Side-chain requirements of a minibinder for a RapZ C-terminal domain-containing protein

The binder covered a surface of loops and short helical stretches, bearing both aromatic and charged side chains, on the RapZ C-terminal domain-containing protein of a Chloroflexota bacterium. All structures and binding effects described here were computed, and only experiments could confirm them.

Target sequence: MLLVVADIDRTAPRCAVSSFGYKHGPNSDADWVVDVRFLDNPFWVPELRPLTGLEEPVREFVMRQAAAGDFIQRLASLLGWTLQRGRDRGHNGLRVAVGCTGGRHRSVVMAEALAQQLRQQGIEVDLRHRDVERPDPR

Starting minibinder, 76 residues: QSEYEFMKTKEAQEVQRAVEKFAGGRGFFNPGDAMKFLIDEIKDPEALKKFLKDNGMSDKTVERVLKIHAEVMAEQ

Folding the sequences together gives this model.
């Protein structure tokens, strides 16, 4: 089996995608900050409240809302276009932060979905969930 | 009526309008986020009751919100 080492493309576009909670402070390192609080909040479904956006029931709740998929499709398209413009000028990366109130549910689901669509475009994505494990301060 | 269903009601929208004034004119996309903000900011149930009554909420709405507040606090 031949290893195709020469196909490693060090100039492939890159995107750092993060999720965060506005209540835990701003994301000052991002180039783009997008707010997904237009989505219904899983907090008000008691069985979802203790879960995170990494778990299937929360993902289903968020993604069943038509606006979620529509937003991700539009955002991924715009980011892909933007990254190509930067690549034309020798720039190869972008930092995008997705925010919701607590950073545990909506922003996590949406950041995961964004990362998946960007990867389908051939973009290298580093994905981080800043606040997903933070306790809800009562 | 579940908590989620309550957040879809016009009563919850009335609470949202009061919360927006309390939050310095900050807008919320939906009543659920406004309600979460409210219960996070006012932990004392007597202060919450006063807030709701001062802003013209009906006795029924006040009772519902106080019940929601108690249920959320009991989970902490």
């Amino acid at each position: 089996m031949l290893l195709v080492v020469a196909d490693i493309d060090r100039t492939a576009p890159r995107c750092a995608v993060s999720s965060f909670g506005y209540k835990h402070g701003p994301n000052s390192d991002a180039d783009w900050v997008v707010d997904v609080r237009f989505l219904d909040n899983p907090f008000w479904v008691p069985e979802l409240r203790p879960l995170t956006g990494l778990e299937e029931p929360v993902r289903e709740f968020v993604m069943r809302q038509a606006a979620a998929g529509d937003f991700i499709q539009r955002l991924a398209s715009l980011l892909g276009w933007t990254l190509q413009r930067g690549r034309d000028r020798g720039h190869n990366g972008l930092r995008v932060a997705v925010g919701c109130t607590g950073g545990r549910h909506r922003s996590v689901v949406m950041a995961e979905a964004l990362a998946q669509q960007l990867r389908q475009q051939g973009i290298e994505v580093d994905l981080r969930h800043r606040d997903v494990e933070r306790p809800d301060p009562r | 009526q579940s908590e989620y269903e309550f957040m879809k009601t016009k009563e919850a929208q009335e609470v949202q309008r009061a919360v927006e004034k309390f939050a310095g004119g900050r807008g919320f996309f939906n009543p659920g986020d406004a309600m979460k903000f409210l219960i996070d900011e006012i932990k004392d149930p007597e202060a919450l009751k006063k807030f709701l009554k001062d802003n013209g909420m009906s006795d029924k709405t006040v009772e519902r919100v106080l019940k929601i507040h108690a249920e959320v606090m009991a989970e902490q």

In the starting model, binder helices 1, 3 and 5 gathered around target Phe43 and Trp44, while a binder loop lay against target Arg37 and Phe38. Salt bridges reached target Lys23, Asp40, Arg49, Arg106 and Asp136. Each design below introduced swaps into the best binder so far, termed the parent sequence.

1. Asp33→Gln, in helix 3, was predicted to diminish binding greatly. The aspartate had formed a salt bridge with target Arg106 and a hydrogen bond with target Asn41. The variant could not be placed reliably on the target, suggesting that a longer, neutral amide was a poor substitute for the short carboxylate.

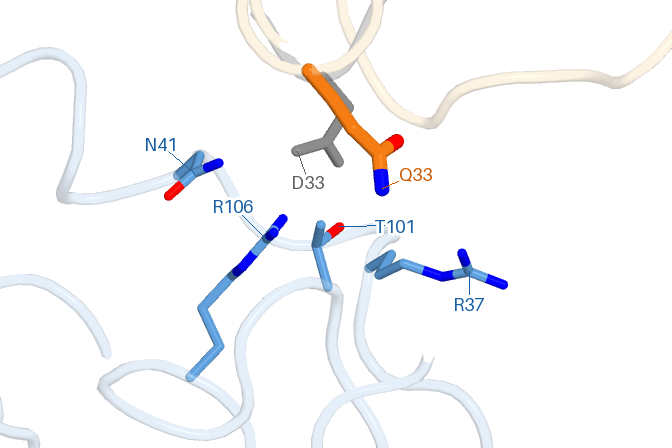
Asp33→Gln overlaid on the parent pose, with the old side chain gray, the new one orange, and target Arg37, Asn41, Thr101 and Arg106 blue. Here and below, any dashes link polar atoms that lie close in one sampled model; the discussion ignores those that don't recur across predictions.

2. With Lys8→Glu in helix 1 and Asp33→Asn, predicted affinity decreased sharply. No dependable complex emerged. Both swaps removed a charge used in a salt bridge, to target Asp40 and Arg106 respectively, and Glu8 may also have repelled target Asp40. Their separate costs could not be resolved.

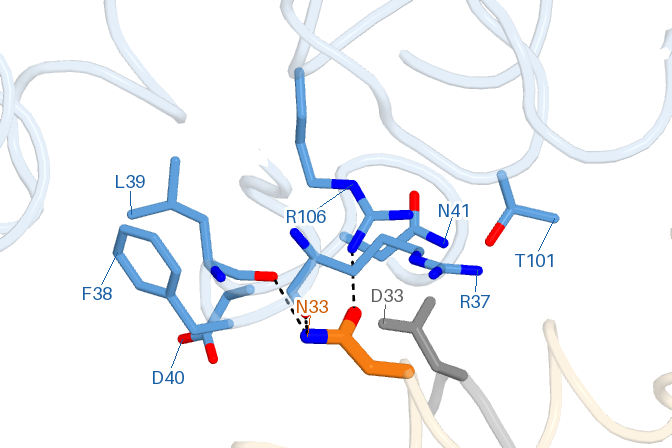
Asp33→Asn among target residues including Asn41, Thr101 and Arg106.

3. Glu3→Gln, in helix 1, was predicted to boost binding, and this design became the parent sequence. Glutamine still rested against target Trp44, while a hydrogen bond replaced the salt bridge to target Arg49. Because binder Glu75 already paired with that arginine, a neutral amide may have been cheaper than a second acid to bury beside the tryptophan.

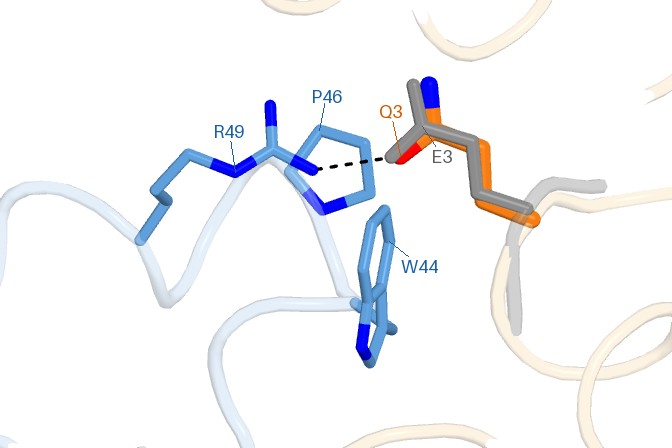
Glu3→Gln beside target Trp44, Pro46 and Arg49.

4. Gln3→Glu together with Glu75→Ser, in helix 5, was predicted to be harmless but no improvement, so the parent sequence stood. The two positions traded roles at target Arg49: Glu3 supplied the salt bridge and Ser75 the hydrogen bond. Binder Val72 also reached target Trp44, and binder Gln76 bonded to target Asp136. One acidic and one neutral partner seemed to satisfy the arginine in either arrangement.

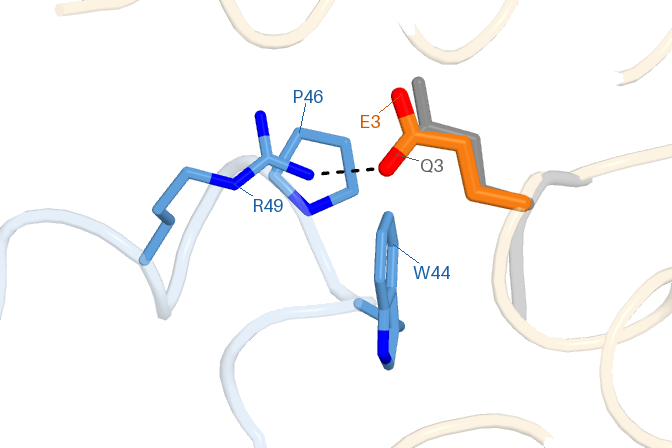
Gln3→Glu with target Trp44, Pro46 and Arg49.

5. The design carrying Lys8→Leu and Glu75→Thr underperformed badly in silico. The salt bridges to target Asp40 and Arg49 both gave way to glancing contacts, which a new contact between binder Val72 and target Trp44 did not offset. Leucine cannot pair with a carboxylate, and threonine did not reproduce the hydrogen bond made by serine, so either loss could have mattered.

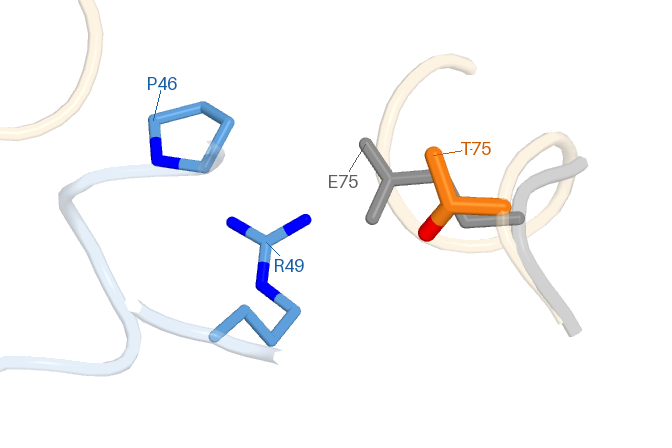
Glu75→Thr near target Pro46 and Arg49.

6. Combining Gln3→Pro with Gly32→Asn, in helix 3, was predicted to be very harmful. The binding mode became uncertain, leaving the cause to inference. Proline lacks the amide with which Gln3 had engaged target Arg49. The backbone of Gly32 had come close enough to hydrogen-bond with target Trp44, perhaps leaving little room for a side chain.

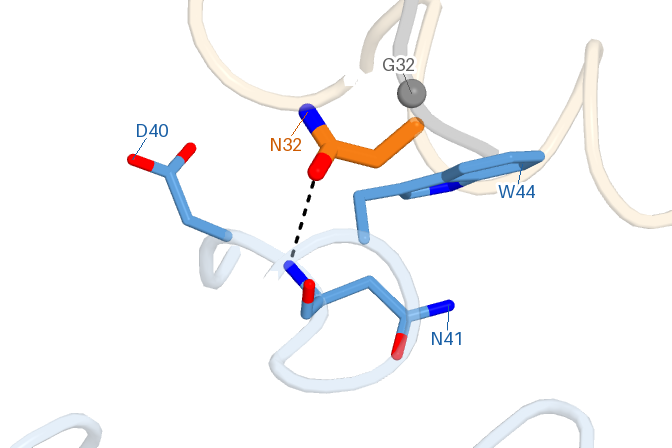
Gly32→Asn beside target Asp40, Asn41 and Trp44.

7. With Phe29→Tyr in the loop and Asp40→Lys in helix 3, the binder was predicted to bind more weakly. Tyrosine preserved the packing against target Arg37 and Phe38. Binder Asp40, although near the like-charged target Asp136, had formed a salt bridge with target Lys23, whereas the new lysine only grazed target Arg138. The charge reversal was therefore the likelier cause.

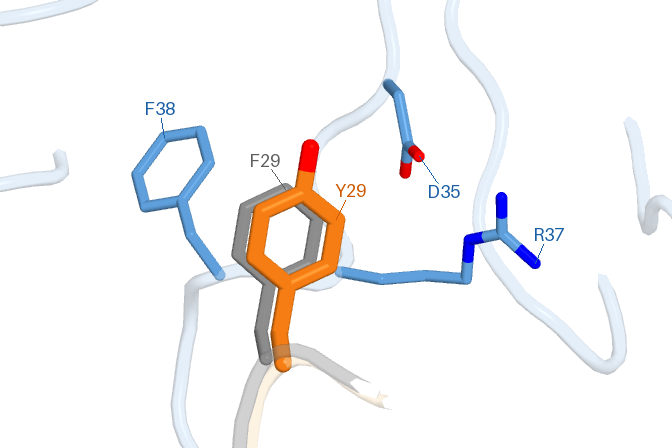
Phe29→Tyr with target Asp35, Arg37 and Phe38.

8. Phe29→Leu and Asp33→Glu together caused a large decrease in predicted affinity, and no trustworthy pose was found. Leucine removed the flat ring that had lain against target Arg37 and Phe38, while glutamate kept the charge facing target Arg106 but lengthened its reach. Either could have disturbed the fit.

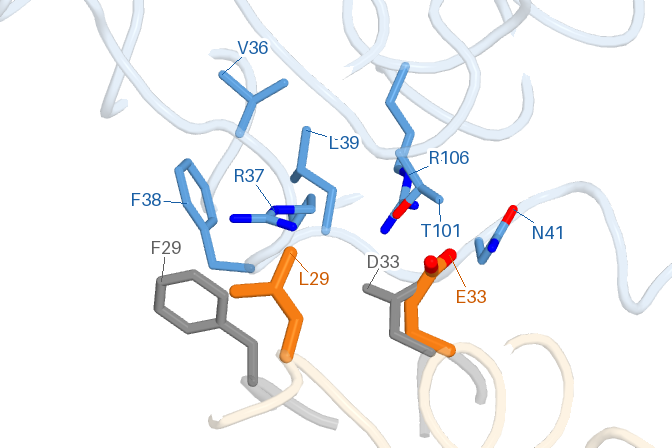
Phe29→Leu and Asp33→Glu overlaid on the parent pose, near target Arg37, Phe38, Asn41 and Arg106.

9. Met7→Phe, in helix 1, was predicted to diminish binding substantially. Both side chains touched target Trp44, but with phenylalanine present, binder Ile39 lost its contact with that ring and binder Val72 gained one. A rigid aromatic group probably disrupted packing that the flexible methionine had accommodated.

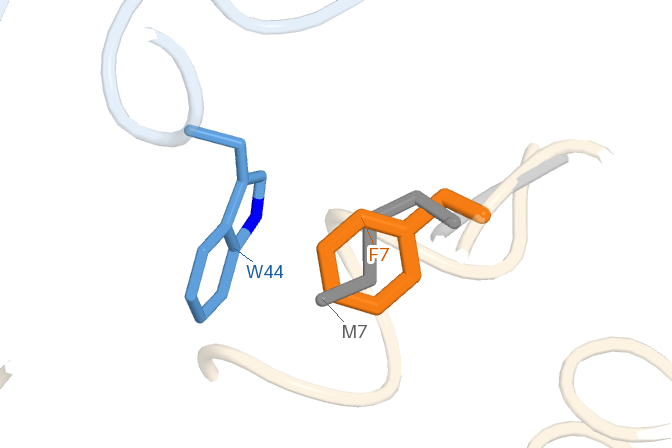
Met7→Phe next to target Trp44.

10. Tyr4→His in helix 1, paired with Met35→Leu in helix 3, underperformed by a wide margin in silico. Tyr4 had contacted target Asp40, Val45 and Phe61, hydrogen-bonding to that aspartate and, backbone to backbone, to target Trp44. Met35 had leaned on the same tryptophan. A smaller ring or a branched side chain might have spoiled this fit, but the modelled complex was too uncertain to show which.

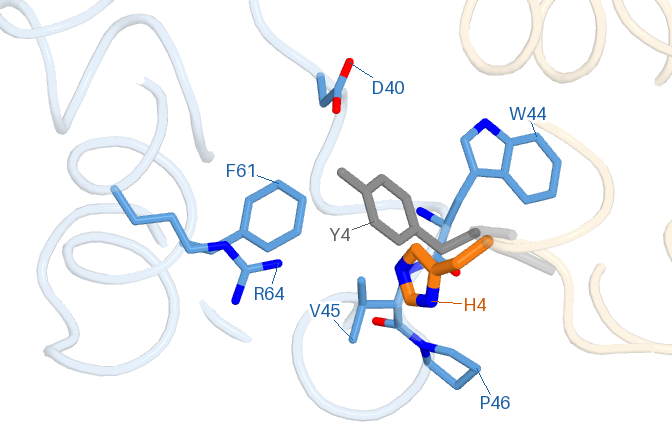
Tyr4→His overlaid on the parent pose, near target Asp40, Trp44, Val45 and Phe61.

11. Lys36→Gln and Ile39→Phe, both in helix 3, increased predicted affinity and entered the parent sequence. Lys36 had paired with target Asp136 but sat near the positive target Lys23. Glutamine gave up that bridge and a contact with target Trp44, stayed against target Phe43, touched target Thr101 and hydrogen-bonded to target Asn41. Phe39 kept the isoleucine's contact with Trp44, and binder Asp33 gained a hydrogen bond to Thr101. Reduced repulsion, new hydrogen bonds and aromatic packing may all have contributed.

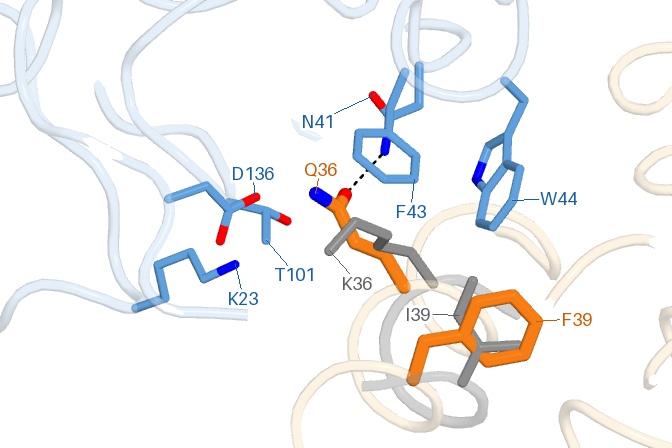
Lys36→Gln and Ile39→Phe among target Lys23, Asn41, Phe43, Trp44, Thr101 and Asp136.

12. The design with Gln3→Asn and Lys8→Arg was predicted to bind far more weakly. Arginine maintained the salt bridge to target Asp40, but the shorter asparagine lost the hydrogen bond to target Arg49 and scarcely reached target Trp44. This pointed to length at position 3, although a cost from arginine could not be excluded.

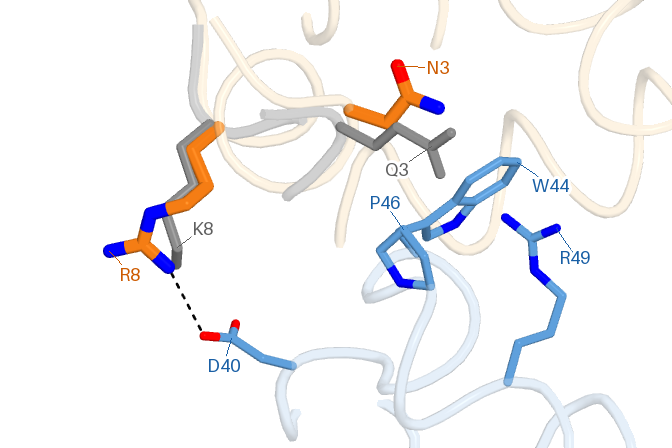
Gln3→Asn and Lys8→Arg with target Asp40, Trp44, Pro46 and Arg49.

13. Asp33→Glu with Val72→Ala, in helix 5, was predicted to be harmful. Glutamate retained the links to target Arg106 and Thr101, but lost target Asn41 and pressed against target Arg37, whose backbone no longer bonded to binder Asn30. Ala72 still touched target Phe43, whereas binder Gln36 no longer did. The longer acid may have unsettled its neighbours, and alanine offered less nonpolar surface.

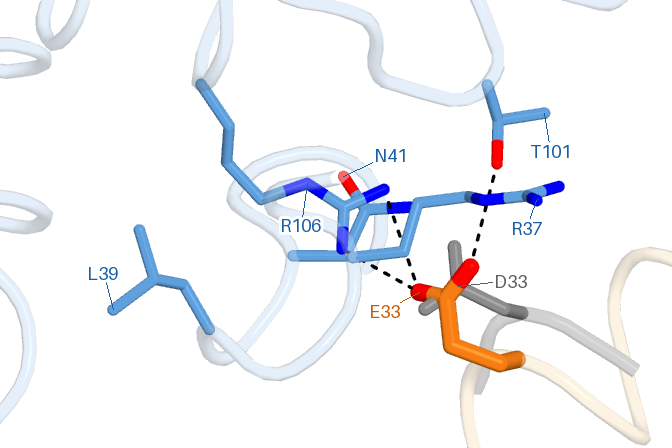
Asp33→Glu amid target Arg37, Leu39, Asn41, Thr101 and Arg106.

14. Phe29→Tyr and Glu75→Gln together outperformed the parent sequence in silico, and both were carried forward. Tyrosine again lay against target Arg37 and Phe38. Gln75 remained against target Arg49, exchanging the salt bridge for a hydrogen bond, and added another to the backbone of target Pro46. Binder Gln76 also bonded to target Asp136. An amide can donate to a backbone carbonyl where a carboxylate cannot, a plausible source of the gain, though neither swap was tested alone.

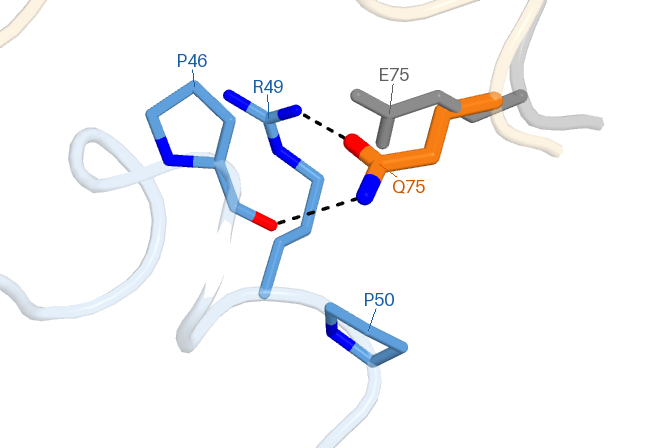
Glu75→Gln beside target Pro46, Arg49 and Pro50.

15. After Asp33→Gln and Phe39→Tyr, predicted affinity decreased steeply. Tyrosine still met target Trp44, but Gln33 lost the bonds to target Asn41 and Arg106 and merely brushed target Arg37. Binder Gln36 and Lys43 also lost their packing against target Thr101 and Arg138, respectively. Since Asp33→Gln alone had been damaging in design 1, it probably accounted for much of the decline.

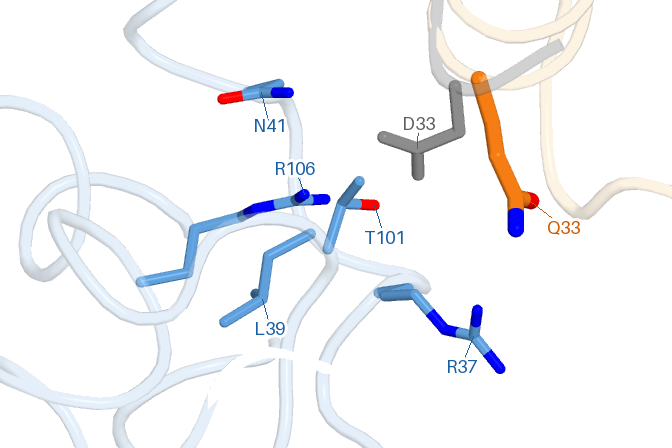
Asp33→Gln with target Arg37, Leu39, Asn41, Thr101 and Arg106.

16. Arg26→Trp in the loop, together with Val72→Trp, was predicted to diminish binding severely. Trp26 removed a positive charge near target Arg37 but found no lasting contact. Trp72 extended beyond target Phe43 to touch target Trp44 and Arg138. Although binder Lys43 gained a hydrogen bond to the Arg138 backbone, the bonds from binder Gln75 to target Pro46 and binder Gln76 to target Asp136 disappeared, and binder Asp40 approached the like-charged Asp136. The added bulk may have displaced the end of helix 5.

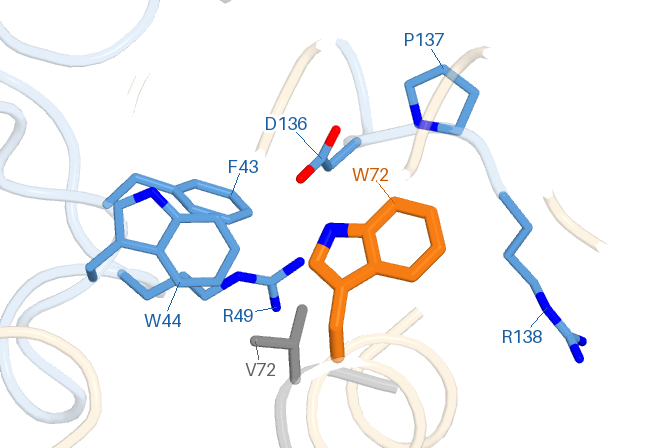
Val72→Trp among target Phe43, Trp44, Arg49, Asp136 and Arg138.

Design 14 was the best overall. It carried Glu3→Gln, Phe29→Tyr, Lys36→Gln, Ile39→Phe and Glu75→Gln, had a confidently modelled interface, and was predicted to bind far more tightly than the starting binder.

Final sequence: QSQYEFMKTKEAQEVQRAVEKFAGGRGFYNPGDAMQFLFDEIKDPEALKKFLKDNGMSDKTVERVLKIHAEVMAQQ

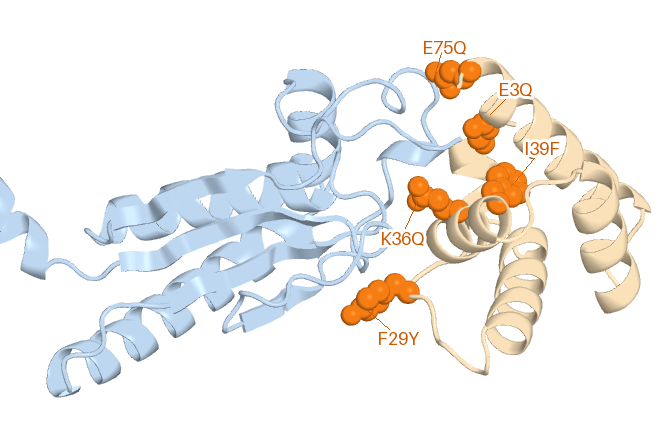
The final complex, with the target pale blue, the binder pale orange and the side chains that differ from the start as orange spheres.

The predictions favored a closely fitted nonpolar cradle for target Phe43 and Trp44, built from binder Met7, Met35, Phe39, Ile68 and Val72. Binder Tyr4 and Gly32 secured the tryptophan through backbone hydrogen bonds, and an aromatic ring at position 29 covered target Arg37 and Phe38. The clearest polar preference was a short acid at binder position 33, facing target Asn41 and Arg106, as every design that replaced it fared worse. The favored binder also kept Lys8 opposite target Asp40, and its own Asp40 opposite target Lys23. At positions 3, 36 and 75 it used glutamine, which supplied reach and hydrogen bonds without charge.

The predictions argued against phenylalanine at binder position 7 and glutamine at 33. Less certainly, because the swaps came in pairs, they disfavored shortening position 3, replacing Tyr4, enlarging Gly32, placing tryptophan at 72, and reversing the charges at 8 or 40.